Student: Which surface does this minibinder cover on its target, bacterial translation initiation factor IF-1?

The target is MAYKPKSKPYKSNKKKSNKAPESNISKTPQTEPTASDQPEGFSVNKKGFIELEGQVLELLPNATFKVELENGHEILAHLSGRMRMHKIRLLPFDKVKIEMSPYDTTKGRITYRY

The starting binder is EPHYESLEEYLNSPEGRAAWRELYELGLETLLDHGRSKSVADAIFDKYYAARKEYKLFISVVFDILAEIRAIIAQ

In silico complex, binder last:
């Protein structure tokens, strides 16, 4: 049972000062998410970085990309050194794996293109 | 194909429990590395677990938990 409703980019981000209750309901239209038996969209690697999946929205200078995550958040991500060495080119809507520090969830490193 | 209607449903599954434990261990280690206690970690995670019905996606609670942890270690 996959936990990857990539097909529903809710902007269900609540902005209330705390969290618990989302004044903005978790109720949004998504009726047919794509699923599998494993939570492939989240793991923590051996170095303590978070591994996530995202989709390229926009190409920026210097091998930097705007990437949308499953929760609708947008982050800035750069290619890993290995991908730069192999001259990997990304296009809008490419699915990518992101490595992210728990200390800064606004930025990430792209380590793989699916 | 199964899907989860909410974070609560996900966390009741084996994969959701494992993901929660990984997140807890990350958050605990981060707090300990910055001089905070296990009780601080437990308080944060108990709070978000109790609020699990307010979330739909696991990644959303991850971001909220990490933001709170960052705010604490910045003090």
């Amino acid at each position: 049972m996959a936990y990857k409703p990539k097909s529903k980019p809710y902007k269900s981000n609540k902005k209330k000062s705390n969290k618990a209750p989302e004044s903005n309901i978790s109720k949004t239209p998504q009726t047919e998410p794509t699923a599998s038996d494993q939570p492939e969209g989240f793991s923590v690697n051996k170095k303590g970085f978070i591994e996530l999946e995202g989709q390229v929205l926009e190409l920026l200078p210097n091998a930097t990309f705007k990437v949308e995550l499953e929760n609708g958040h947008e982050i800035l991500a750069h290619l890993s050194g290995r991908m730069r060495m192999h001259k990997i080119r990304l296009l809008p809507f490419d699915k990518v794996k992101i490595e992210m520090s728990p200390y800064d969830t606004t930025k990430g490193r792209i380590t793989y293109r699916y | 194909e199964p899907h989860y209607e909410s974070l609560e449903e996900y966390l009741n599954s084996p994969e959701g429990r494992a993901a929660w434990r990984e997140l807890y261990e990350l958050g605990l280690e981060t707090l300990l590395d910055h001089g905070r206690s296990k009780s601080v970690a437990d308080a944060i995670f108990d709070k978000y677990y109790a609020a699990r019905k307010e979330y739909k996606l696991f990644i959303s609670v991850v971001f909220d938990i990490l933001a709170e942890i960052r705010a604490i270690i910045a003090q």

Tutor: It covers a largely hydrophobic patch of strands and loops, including target F42, V44, L69, P102 and Y103, mainly with its second and fourth helices. All structures and binding outcomes here are computed, not measured. The starting design is the current lead.

Student: Binder K56 hydrogen-bonds through its backbone to target Y3, while binder R70 bonds to target P102's backbone and rests against Y103. What does K56→P/R70→L do to binding?

Tutor: Predicted binding becomes much weaker, with no reliable placement. Proline lacks a backbone NH and leucine cannot replace arginine's hydrogen bond, so either could be responsible.

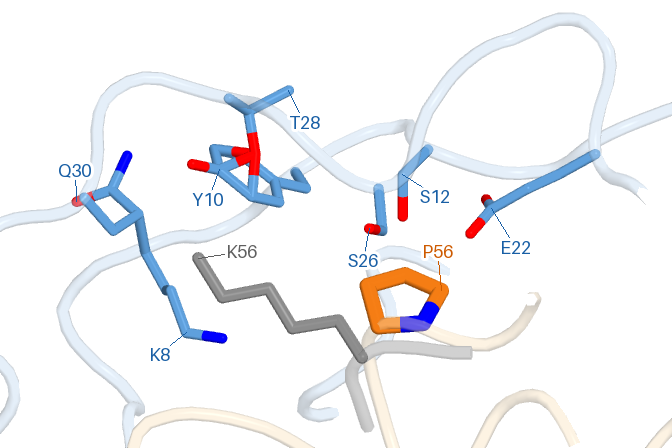
K56→P is overlaid on the earlier pose near target K8, Y10 and S26, with the old side chain gray, the new orange and target residues blue. Each close-up shows one of several predicted models, with close polar atoms joined by dashes; only those that persist from model to model count as bonds in the text.

Student: Binder Y10 touches target Y3 and P39; binder E54 has no steady partner. Should I expect Y10→F/E54→N to leave binding intact?

Tutor: Expect a large change for the worse. The complex becomes uncertain, and the contacts don't explain why.

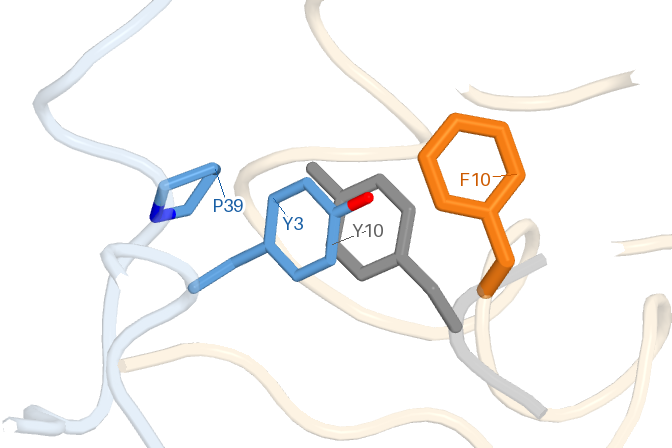
Y10→F is overlaid on the earlier pose beside target Y3 and P39.

Student: Binder F63 sits among target L69, H73, M100 and T105. Does F63→Y/R70→K, which also alters the arginine at target P102, lose or gain affinity?

Tutor: It loses much of its predicted affinity, and no dependable pose emerges. The pocket may reject a hydroxyl, or lysine may substitute poorly for arginine.

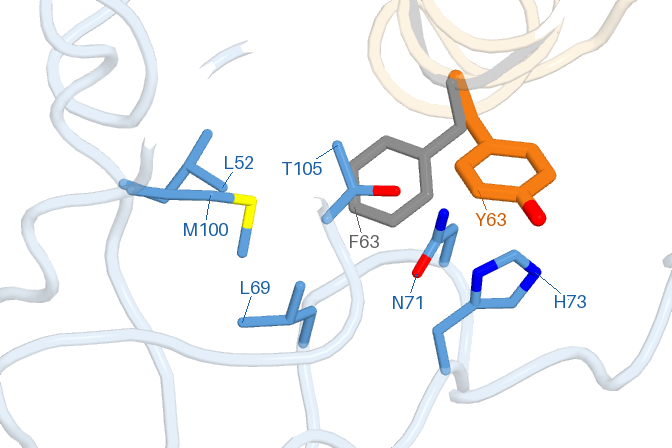
F63→Y is overlaid on the earlier pose among target L69, H73, M100 and T105.

Student: Binder K56 and F58 both make backbone hydrogen bonds to target Y3, and F58 lies against target Y3 and F42. Would K56→Y/F58→L be an upgrade?

Tutor: No, a steep predicted downgrade, leaving the pose unresolved. Losing the ring at 58 may matter, though this step doesn't isolate it.

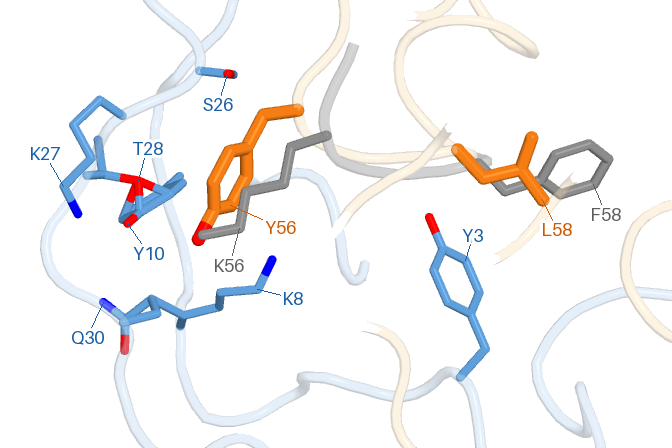
K56→Y/F58→L is overlaid on the earlier pose near target Y3, K8 and Y10.

Student: In the binder's opening loop, H3 has no steady contact and Y4 touches target Y3. Does H3→W/Y4→M improve affinity?

Tutor: No, predicted affinity drops sharply. No placement is trustworthy; perhaps the contact between the two tyrosines matters.

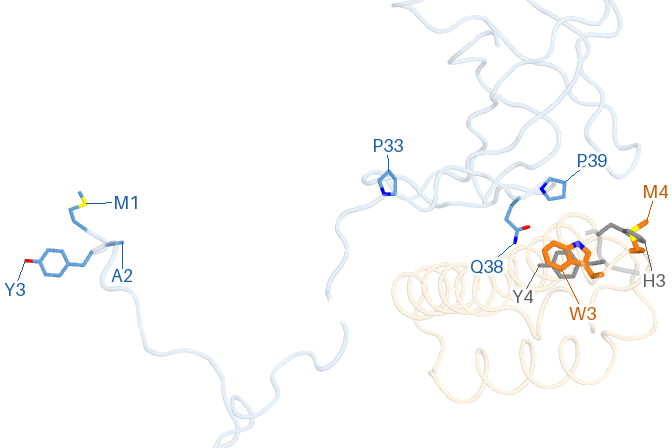
H3→W/Y4→M appears near target A2, Y3 and P39.

Student: On binder helix 2, E22 hydrogen-bonds to target V44's backbone and T30 touches target Y103. What follows from E22→F/T30→R?

Tutor: Modelled binding becomes far weaker, without a settled pose. Phenylalanine's side chain cannot make that bond, and arginine may crowd target Y103.

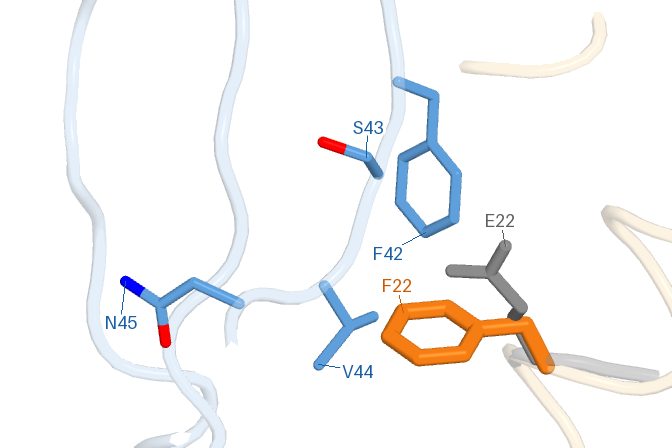
E22→F is overlaid on the earlier pose beside target F42, S43 and V44.

Student: Binder A18 has no steady contact, while I59 touches target L52, L69, E70 and N71. Should I expect A18→R/I59→T to change binding?

Tutor: Yes, the prediction is far better, making this the current lead. In a shifted pose, binder R18 hydrogen-bonds to target F42's backbone, T59 keeps only target N71, and binder I73 leaves target Y103. The new bond may anchor helix 2, but this step cannot separate the edits.

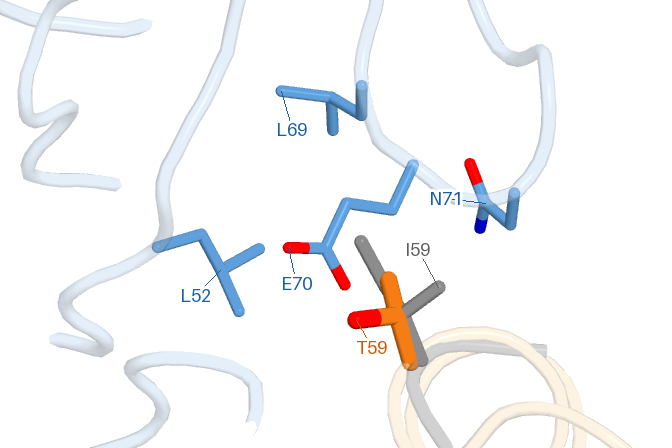
I59→T appears beside target L52, L69, E70 and N71.

Student: Binder T30 rests against target Y103. Does T30→I lose or gain affinity?

Tutor: It gains predicted affinity and becomes the current lead. Isoleucine reaches both target P102 and Y103, whose rings probably suit its larger, nonpolar surface. As the pose adjusts, binder L57 meets target E70 and binder I73 regains Y103.

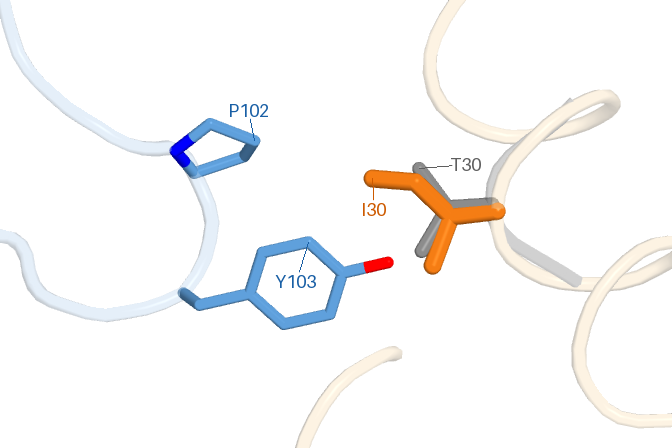
T30→I appears beside target P102 and Y103, with the old binder overlaid on the new pose.

Student: Binder E1 has no steady partner, and loop residue L57 touches target E70. Suppose someone swaps in E1→P/L57→N. Is that an upgrade?

Tutor: Yes, a predicted upgrade, and both edits join the current lead. Binder N57 keeps the target E70 contact and hydrogen-bonds to its backbone, plausibly helping, while P1 merely grazes target E40. The pose shifts, bringing binder A19 against target F42 and loosening binder E22's fit against V44. Neither edit is isolated.

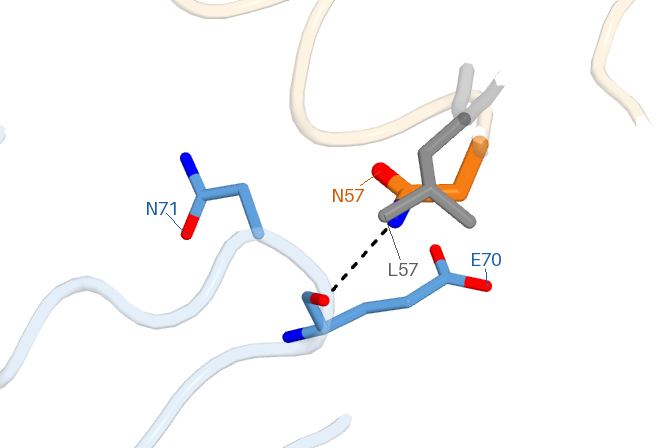
L57→N appears beside target E70 and N71.

Student: Binder I30 covers target P102 and Y103, and N57 bonds to target E70. Does I30→K/N57→L improve affinity?

Tutor: No, computed affinity falls steeply. Lysine keeps only target Y103, leucine just brushes target E70 and N71, and binder R18, A19 and I73 lose contacts as the pose moves. Lost hydrophobic coverage and hydrogen bonds may both contribute.

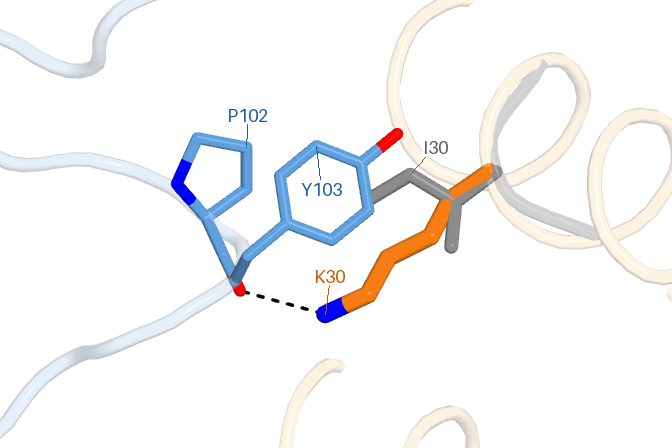
I30→K appears beside target P102 and Y103, with the old binder overlaid on the new pose.

Student: Binder L26 nestles against target V44, G48 and P102, and R70 holds target P102 and Y103. What consequence does L26→G/R70→Q have?

Tutor: Predicted binding becomes much weaker. Glycine scarcely reaches the target, glutamine makes no lasting contact, and binder R18 and E22 lose their hydrogen bonds. The shifted pose adds contacts elsewhere, apparently too little to offset an emptied center.

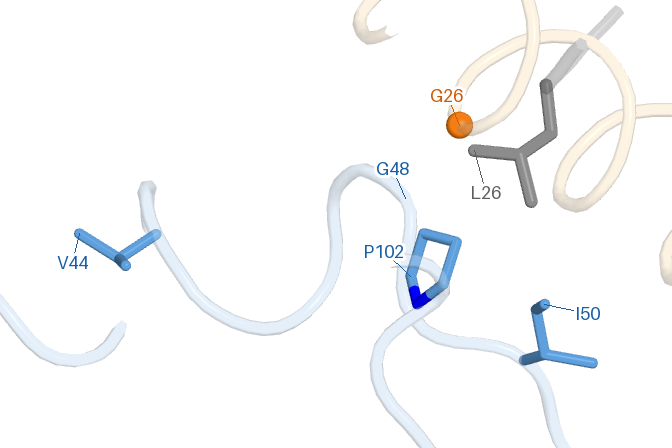
L26→G appears among target V44, G48, I50 and P102.

Student: Binder F58 lies against target F42. Should I expect F58→W to leave binding intact?

Tutor: Expect it to get much worse. The binder adopts a different pose, with tryptophan only skimming target K11, E51, L52 and E70. The larger ring probably doesn't fit the original space.

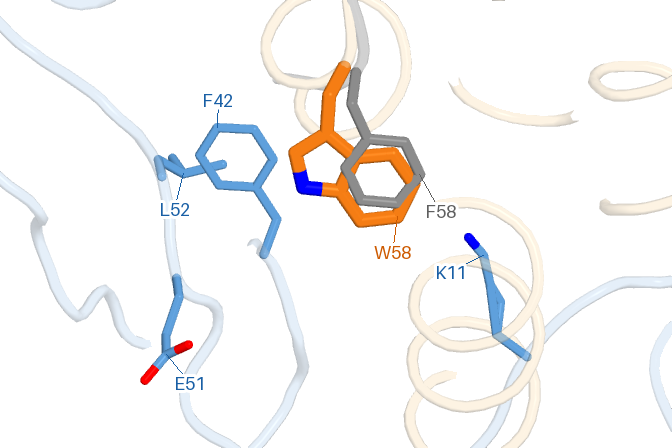
F58→W appears with target K11, F42, E51 and L52, with the old binder overlaid on the new pose.

Student: Binder S39, on helix 3, has no steady target contact. Does S39→E lose or gain affinity?

Tutor: Neither, by prediction, so the current lead stays. Glutamate finds no partner either, probably because this position lies outside the interface.

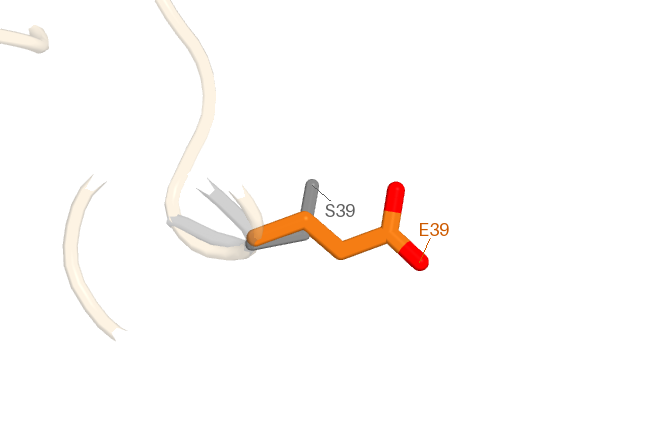
S39→E appears with the old binder overlaid on the new pose and no target residue close enough to draw.

Student: Suppose someone swaps in L26→F/R70→F, replacing two binder residues that meet target P102. Is that an upgrade?

Tutor: No, a severe predicted downgrade, with no credible pose. A ring may overfill position 26, and one at 70 forfeits the hydrogen bond.

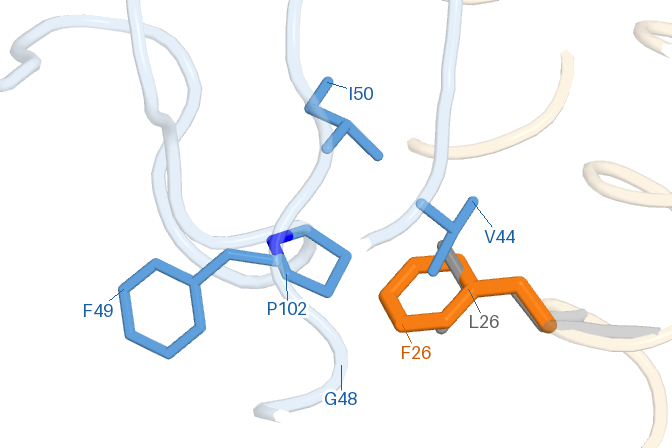
L26→F is overlaid on the earlier pose among target V44, G48, I50 and P102.

Student: Binder E22 bonds to target V44, which L26 also touches. Does E22→R/L26→F improve affinity?

Tutor: No, modelled affinity drops greatly. Phenylalanine adds target F42 and I50 to leucine's contacts, but arginine only grazes target E40 and F42. The pose shifts, and the hydrogen bonds from binder positions 18 and 22 disappear, which may outweigh the extra packing.

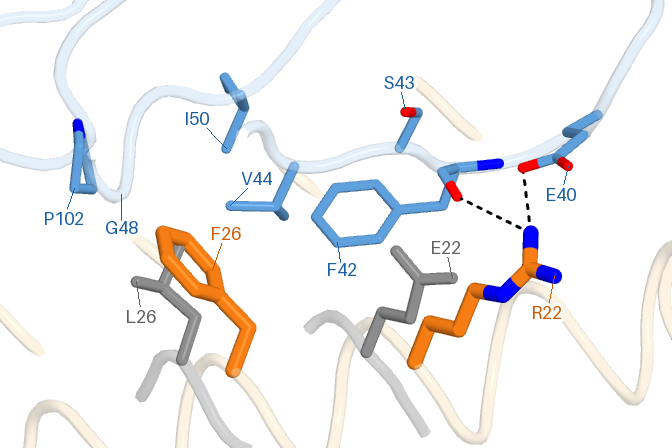
E22→R/L26→F appears among target E40, F42, V44, I50 and P102.

Student: In the current lead, T59 hydrogen-bonds to target E70 and touches N71. What consequence does T59→I have?

Tutor: Essentially none for predicted binding, so threonine stays. Isoleucine touches both residues without the bond, and binder A19 loses target F42. This tolerance suggests A18→R drove the earlier paired gain, although the surrounding sequence now differs.

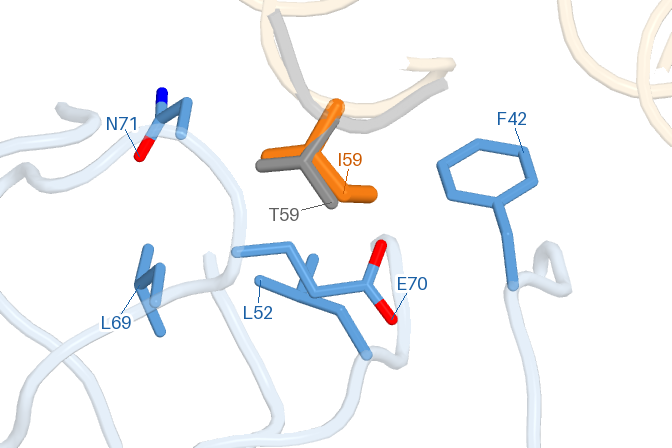
T59→I appears near target L52, L69, E70 and N71.

Student: Which design is best overall, and what does this target want?

Tutor: The best carries E1→P/A18→R/T30→I/L57→N/I59→T and is predicted to bind far better than the start, with a confidently modelled interface.

Its sequence is PPHYESLEEYLNSPEGRRAWRELYELGLEILLDHGRSKSVADAIFDKYYAARKEYKNFTSVVFDILAEIRAIIAQ

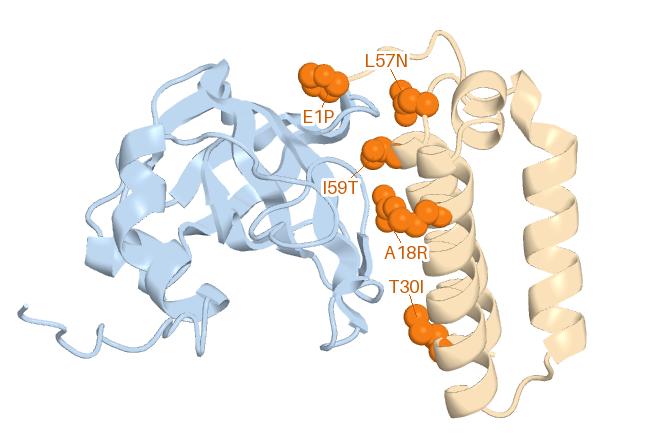
The final complex shows the target in pale blue and the binder in pale orange, with side chains that differ from the start as orange spheres.

Tutor: The predictions favor a hydrophobic center edged by hydrogen bonds to the target's backbone. Binder A19, L23, F58 and V62 surround target F42; binder L26, I30 and L66 cover target P102; and binder I30, H34 and I73 meet target Y103. Binder F63 fills the pocket by target L69 and M100. Around these, binder R18, E22, N57 and R70 bond to the backbones of target F42, V44, E70 and P102, respectively.

Single edits support isoleucine over threonine at 30 and phenylalanine over tryptophan at 58, while 59 accepts threonine or isoleucine and 39 accepts serine or glutamate. Paired edits argue, less certainly, against positive charge at 30, glycine or phenylalanine at 26, tyrosine at 63, and replacing the side chains that bond to the target's backbone.